The starting design is a helical minibinder of 79 residues, modelled against a bacterial YheU family protein.

Target sequence: MTSDAYTLIPHEQLSSDALEGVIEEYINREGTDYGEIEYDFATKKQQVLNQLQKKIAFIVFDHDSQSVSVMHKDELA

Starting binder sequence: PSLEEILQIILTGPTSEEAFEKYKEAAKLDPKLRDLAEELEREAEADAAKNGSVTGRAIRRMTTKIIAILFSLIKKENQ

A model of the two together, with the target as the first chain:
């Protein structure tokens, strides 16, 4: 994919409040699966944070949907 | 203030409430920001009606939308 499709947002540039908001919105969109959110919301937030810190996931702005999301390294070309 | 300056305030700001207020101030001066500002005010009113006040999660969701629109506008401005 080209840079025209996505803009990388380094998670280090976000305040902890803003970073939490991005992660929460990502999990909420993924969390249409009922039941699992109840047990794992805090755990899922930590998992996403770990992936960002290890550079295996990235926060991106998707230009087609005009939204902020999290994409894994394998999804980025 | 420039779009980049507004984005920096929102990215590094101490609270999402401060970010939302700064975005609304900027929207009074820049028509490109106004539509989202109006949408966010409607979302805040609906959340407050449902929950008695605007929730922290709702405010953080609004901040995420603000970040998205600012990145979009900055990219267009730089093209």
């Amino acid at each position: 994919m080209t840079s025209d499709a996505y803009t990388l947002i380094p998670h280090e540039q976000l305040s902890s409040d803003a970073l939490e908001g991005v992660i929460e919105e990502y999990i909420n969109r993924e969390g249409t699966d009922y039941g699992e959110i109840e047990y794992d919301f805090a755990t899922k937030k930590q998992q996403v944070l770990n992936q960002l810190q290890k550079k295996i996931a990235f926060i991106v702005f998707d230009h087609d949907s005009q939204s902020v999301s999290v994409m894994h390294k394998d999804e980025l070309a | 203030p420039s779009l980049e300056e507004i984005l920096q305030i929102i990215l590094t700001g101490p609270t999402s409430e401060e970010a939302f207020e700064k975005y609304k101030e900027a929207a009074k001066l820049d028509p490109k920001l106004r539509d989202l500002a109006e949408e966010l005010e409607r979302e805040a009113e609906a959340d407050a009606a449902k929950n008695g006040s605007v929730t922290g999660r709702a405010i953080r969701r609004m901040t995420t939308k603000i970040i998205a629109i600012l990145f979009s506008l900055i990219k267009k401005e730089n093209q």

The binder's fourth helix supplies most of the interface. Toward one end, R57 rests against target F41, while R60 and R61 face an acidic target helix, where R60 forms a salt bridge with target E24. Midway along, T64 lies against target V22 and E25. Farther on, F71 meets target I9 and F61, S72 hydrogen-bonds to target Q66, and K75 leans on target H63. A smaller patch pairs binder L11 with target L14 and S15, and binder S16 with target D17.

All structures and binding outcomes here are computational estimates, and none has been measured. Each round modifies the running best, initially the starting design, and is compared with it. Residues belong to the binder unless identified as the target's.

## Round 1: G13A

G13A ranks far higher than the starting design. The glycine, in the loop after the first helix, only grazes target S15, whereas alanine makes a backbone hydrogen bond to it. Alanine allows fewer backbone conformations, so it probably steadies the loop in a shape suited to that bond. The gain comes even though E17 now approaches the like-charged target D17. A13 is carried forward.

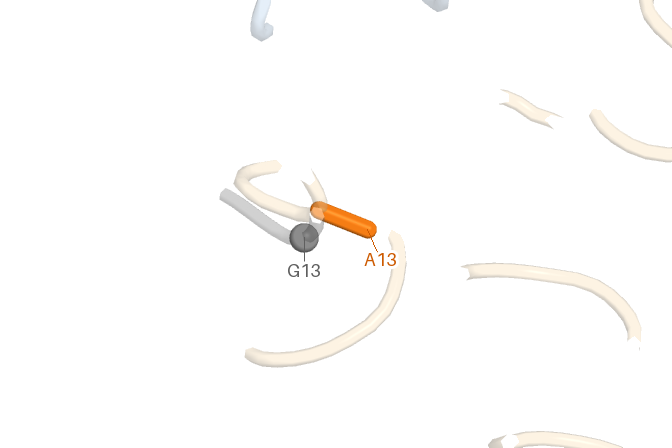
The G13A site, with no target residue near enough to draw; close-ups show the old side chain in gray, the new one in orange and any target residues in blue. Here and below, any dashes link polar atoms that lie close in one sampled model; the text follows the consensus of the predictions, so the two can differ.

## Round 2: R60L and R61Y

The calculation strongly disfavors R60L with R61Y. In the running best, R60 lies along target D17, E20 and G21 and forms salt bridges with target E20 and E24, while R61 touches target E25. The variant cannot be placed reliably, so its contacts are unknown. Removing positive charge opposite an acidic helix is a plausible cause, and both arginines stay.

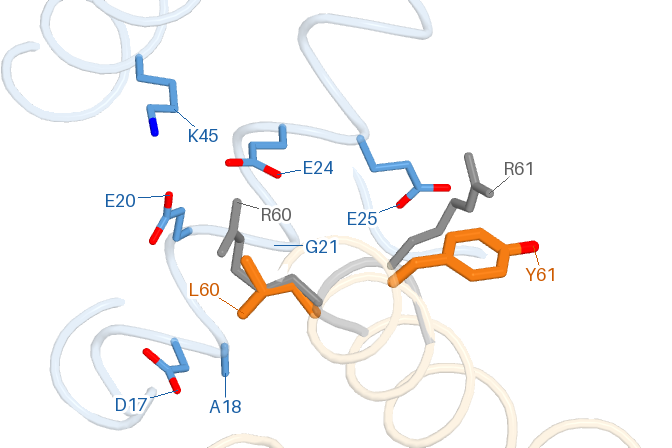
R60L and R61Y, with target residues including D17, E20, E24 and E25.

## Round 3: A13Y and F71Y

Together, A13Y and F71Y rank far lower and are dropped. The model gives no dependable arrangement of the complex. Tyrosine might crowd the loop where A13 bonds to target S15, or its hydroxyl might fit poorly where F71 meets target T7, I9 and F61. The effects cannot be separated.

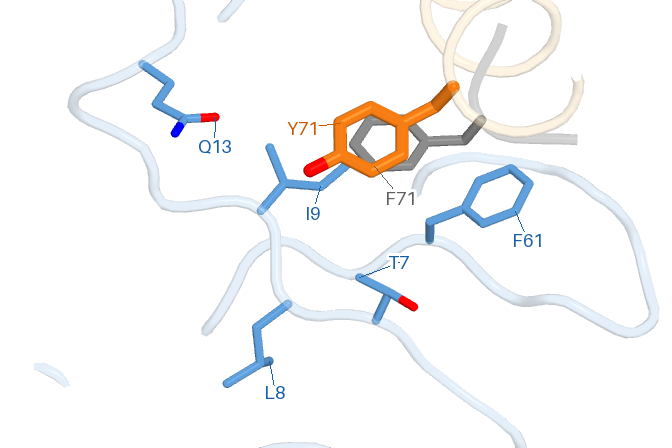
F71Y, with target residues including T7, I9 and F61.

## Round 4: A13L, R57F and R61Y

The combination of A13L, R57F and R61Y is far inferior by the score. The contacts do not explain this: L13 keeps the backbone bond to target S15, Y61 still touches target E25, and F57 reaches target E24 and N28 as well as F41. The loss of two positive charges near target glutamates may matter. The running best is unchanged.

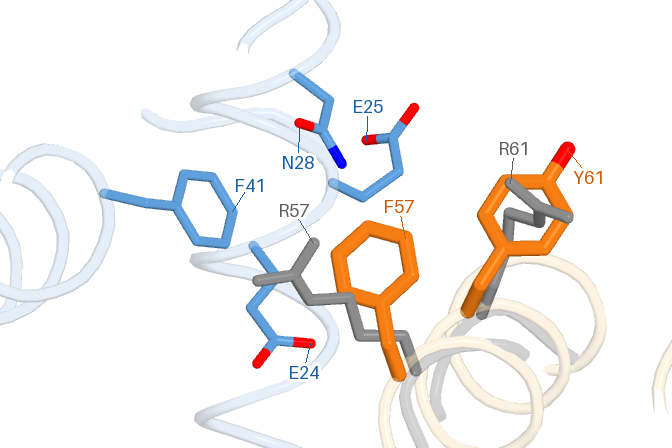
R57F and R61Y beside target E24, E25, N28 and F41.

## Round 5: K75R

K75R is favored by the calculation. Lysine simply rests against target H63, while arginine keeps that contact and adds a hydrogen bond. Since the charge is the same, the benefit plausibly comes from the reach and flat, hydrogen-donating shape of the guanidinium group. R75 joins the running best.

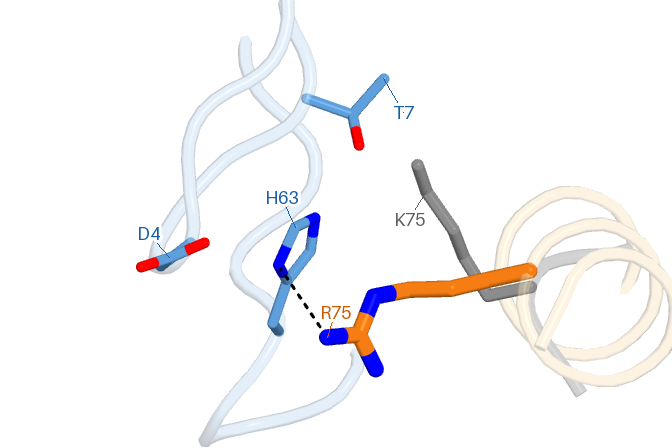
K75R with target D4, T7 and H63.

## Round 6: R57A, I67M and F71L

With R57A, I67M and F71L, the design ranks lower. M67 settles against target V22 and V68, where isoleucine made only glancing contact with the target. However, A57 gives up target F41 and scarcely reaches target E24, L71 loses target T7, and S72 slips off target F61. These losses appear to outweigh the added packing, and none of the substitutions is kept.

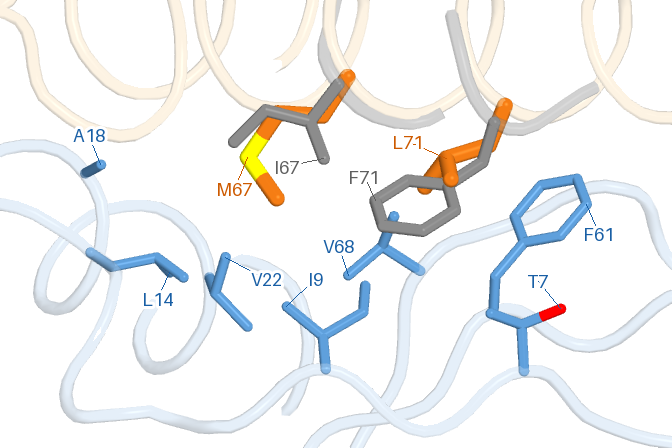
F71L and I67M, with target residues including I9, V22, F61 and V68.

## Round 7: S16A, R57L and R60K

S16A, R57L and R60K are heavily disfavored as a set and are discarded. A16 retains the backbone bond to target D17 but lacks serine's hydrogen-bonding hydroxyl. L57 touches target E24 but loses target F41. K60 preserves the salt bridge to target E20 but not to target E24, suggesting that charge alone cannot reproduce arginine's contacts. Any of these changes could contribute.

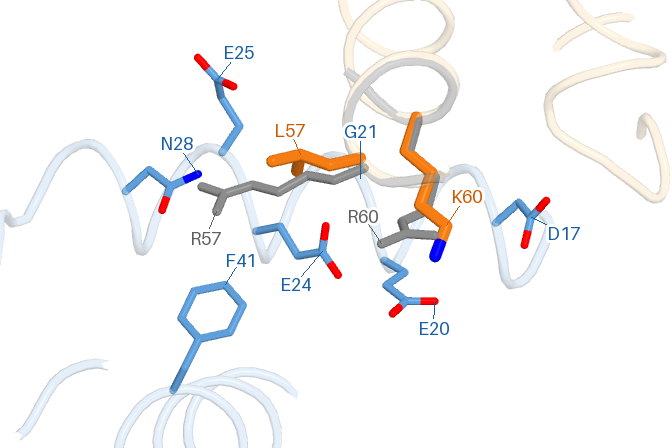
R60K and R57L, with target residues including E20, E24 and F41.

## Round 8: L11M, T64V and I69H

The variant carrying L11M, T64V and I69H is superior by the score. M11 keeps leucine's contact with target L14 and its backbone bond with target S15, and extends to target Q13. T64 had been hydrogen-bonding to the backbone of target G21 and V22; the similarly shaped valine makes nonpolar contact there instead. Position 69 has no consistent partner before or after.

Elsewhere, R57 gains a hydrogen bond to target N28 and T63 meets target A18, while S72 leaves target F61. Better nonpolar packing is a reasonable explanation, though no single substitution can be credited. All three are carried forward.

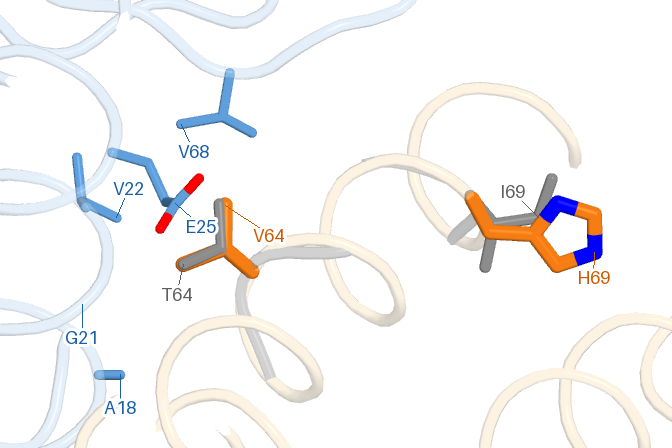
T64V and I69H with target A18, G21, V22, E25 and V68.

## Round 9: F71L

F71L alone ranks about level with the running best. Leucine loses target T7 but still covers target I9 and F61, and the bond from R57 to target N28 disappears. This greasy patch apparently does not require an aromatic ring, which suggests that the other substitutions mattered more in round 6. F71 is retained.

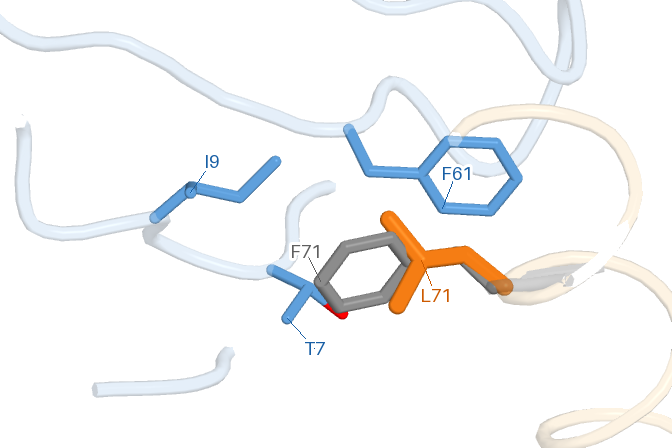
F71L beside target T7, I9 and F61.

## Round 10: A13D and S72F

Pairing A13D with S72F gives a far inferior design by the score, and neither is kept. No trustworthy binding geometry emerges. Aspartate would bring negative charge to the loop that binds target S15, near an acidic surface, while phenylalanine would replace serine's hydrogen bond to target Q66 with a bulky ring. Either might disrupt the fit.

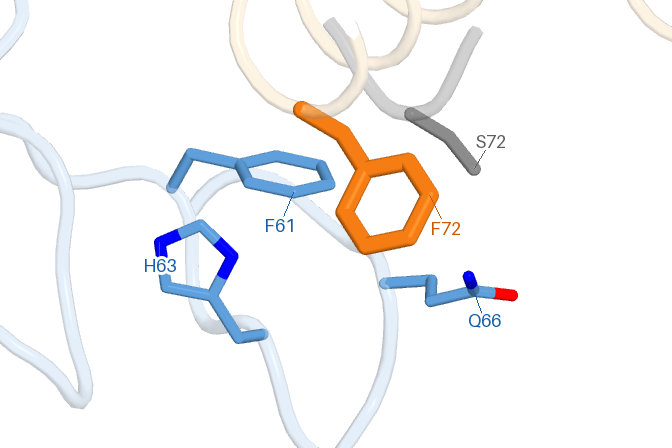
S72F with target F61, H63 and Q66.

## Round 11: R57S, R60N and A68Y

R57S, R60N and A68Y together rank far lower. Where A68 touches only target S67, tyrosine also reaches target E25, F61 and V68 and adds hydrogen bonds. But S57 loses target N28 and F41, and N60 forfeits the salt bridges, touching only target D17. S16 also loses a hydrogen bond to target D17, and R61 parts from target E25. The new contacts seem unable to replace the polar network, and the set is rejected.

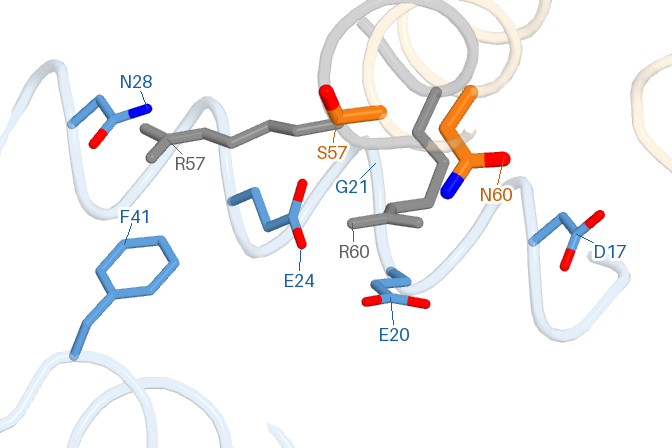
R60N and R57S, with target residues including E20, E24, N28 and F41.

## Round 12: E21N

E21N leaves the ranking essentially unchanged. Neither glutamate nor asparagine at this position in the second helix makes lasting contact with the target, which probably explains the indifference. E21 stays.

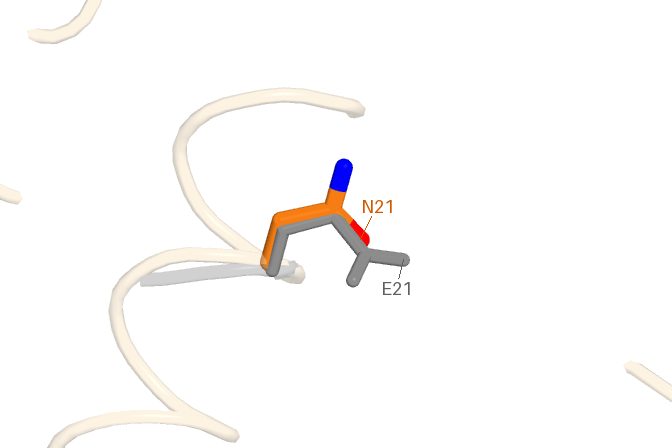
E21N, with no target residue close enough to show.

## Round 13: M11N

The calculation disfavors M11N. Asparagine maintains the backbone bond with target S15 but loses methionine's packing against target Q13 and L14. The neighboring bond from A13 to target S15 also goes, although S16 gains contact with target D17. A nonpolar side chain here seems to help seat the adjoining loop, and M11 remains.

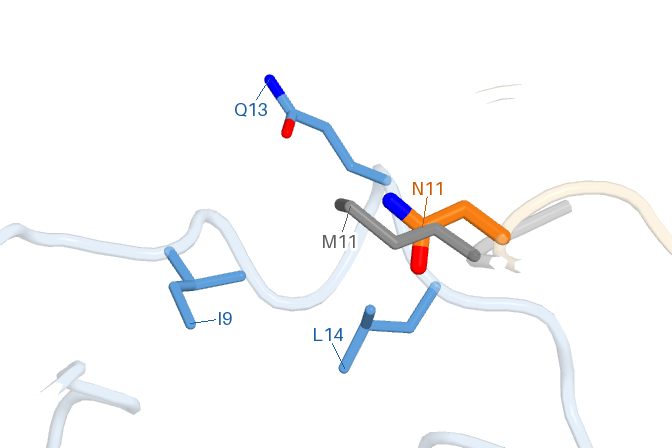
M11N beside target I9, Q13 and L14.

## Round 14: A68W

A68W ranks far below the running best. Tryptophan exchanges alanine's contact with target S67 for target F61 and Q66. Meanwhile V64 gains target V68 and T63 loses target A18, hinting that the large ring shifts the way the fourth helix sits. Alanine is kept.

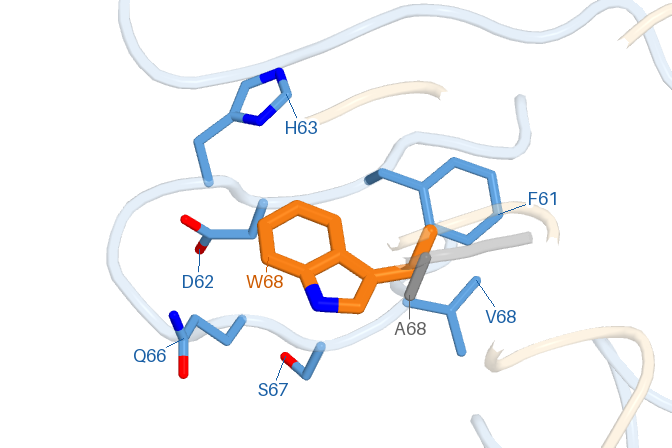
A68W, with target residues including F61, Q66, S67 and V68.

## Round 15: R60N, I67F and F71L

Combining R60N, I67F and F71L is strongly disfavored. F67 gains packing against target L14, A18 and V22, but L71 holds only target F61, and N60 only target G21. Hydrogen bonds from S16 to target D17 and from R57 to target N28 vanish too. The missing R60 salt bridges are again a likely contributor, and the running best stands.

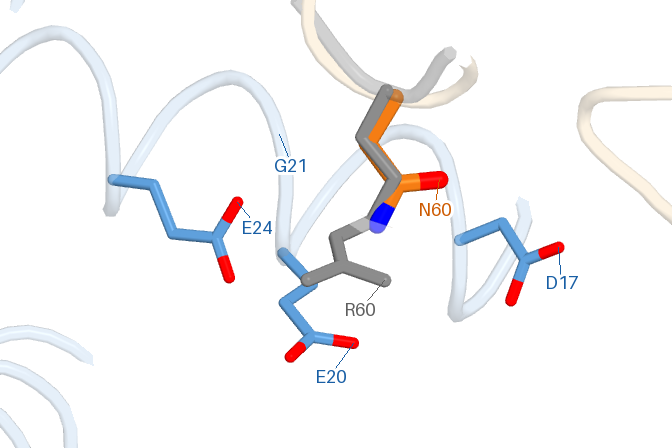
R60N with target D17, E20, G21 and E24.

## Round 16: E77Q

By the score, E77Q is about equal to the running best, and it is not adopted. Although position 77 is on the fourth helix, neither side chain engages the target steadily. The bond from R57 to target N28 again disappears without evident cost, so it probably contributes little.

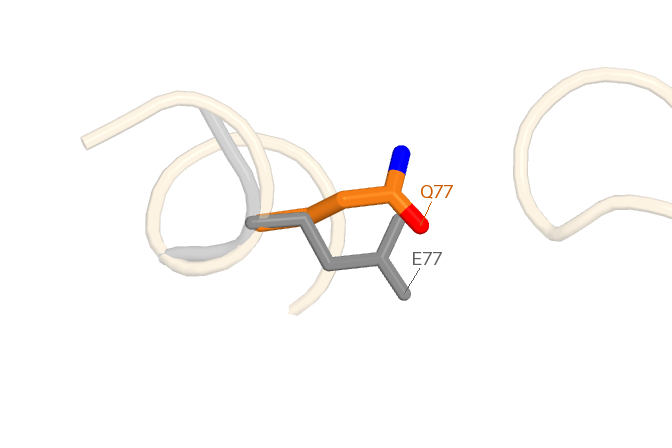
E77Q, with no target residue within drawing range.

## Round 17: I59Y and S72T

I59Y with S72T ranks higher, and both enter the running best. Position 59 makes no persistent target contact in either form. Threonine rests against target Q66 where serine formed a hydrogen bond; V64 gains target E25, and F71 loses target T7. The added methyl group may improve the fit, but the contacts offer no clear explanation.

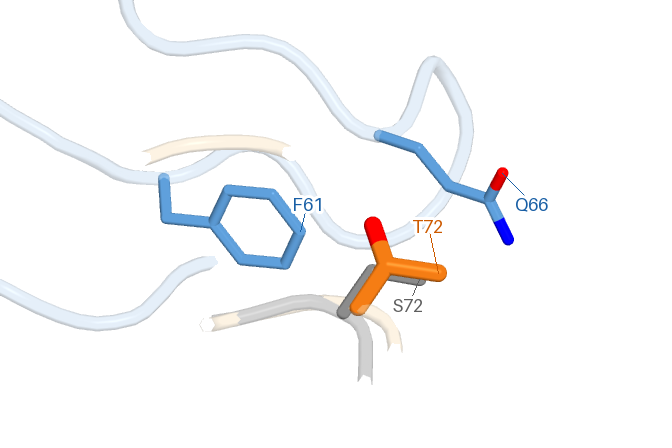
S72T beside target F61 and Q66.

## Round 18: R75L

R75L is neither favored nor disfavored. Leucine lies against target F61 and H63 as arginine does, but cannot hydrogen-bond to the histidine. That bond therefore looks dispensable in this background, and arginine's earlier advantage over lysine may owe something to packing. R75 is retained.

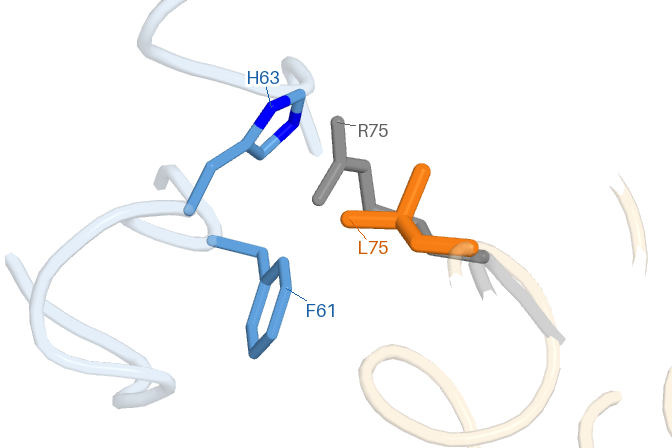
R75L with target F61 and H63.

## Round 19: M11I and F71L

M11I and F71L together rank about the same as the running best, which is kept. I11 reproduces methionine's contacts with target Q13, L14 and S15, and L71 covers target I9 and F61 as phenylalanine does. Both sites appear to accept more than one hydrophobic shape.

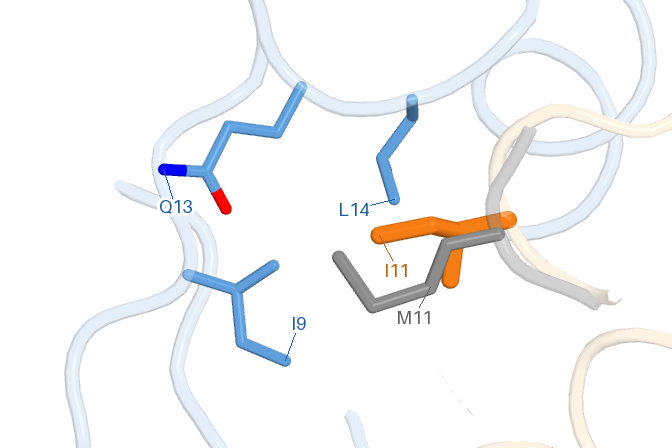
M11I beside target I9, Q13 and L14.

## The final design

The overall best is the design from round 17, carrying L11M, G13A, I59Y, T64V, I69H, S72T and K75R. It ranks far higher than the start, and its interface is predicted with confidence.

Final binder sequence: PSLEEILQIIMTAPTSEEAFEKYKEAAKLDPKLRDLAEELEREAEADAAKNGSVTGRAYRRMTVKIIAHLFTLIRKENQ

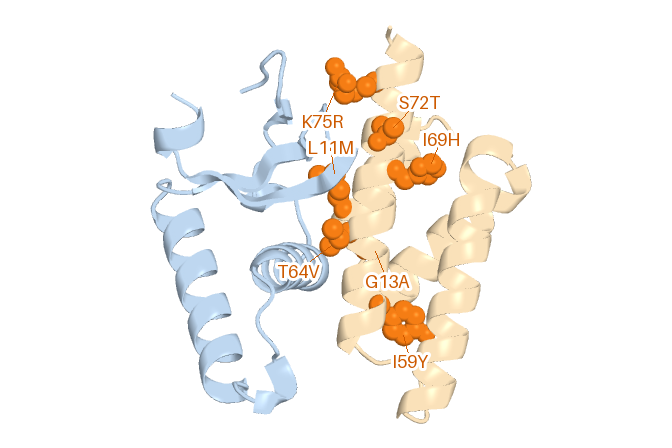
The whole final complex, with the target in pale blue, the binder in pale orange and side chains that differ from the start as orange spheres.

## What the target wants from a binder

The predictions favor positive charge opposite the target's acidic helix, with R60 bridging target E20 and E24, flanked by R57 and R61. Every variant replacing any of these arginines ranks lower, although none tests such a replacement alone. At the smaller patch, they favor a hydrophobic residue at 11 against target Q13 and L14, and alanine over glycine at 13 beside target S15. The best design also keeps S16 bonded to target D17.

Along the rest of the fourth helix, the favored pattern is a compact residue at 64 against target G21 and V22, alanine at 68, and phenylalanine or leucine at 71 over target I9 and F61. A small residue such as threonine at 72 meets target Q66, and arginine or leucine at 75 lies against target F61 and H63.

The predictions argue against a short polar side chain at 11, a bulky ring at 68, and trading the arginines' contacts for extra packing elsewhere. Large or acidic residues at 13, tyrosine at 71 and phenylalanine at 72 also warrant caution, though that evidence comes only from combined substitutions.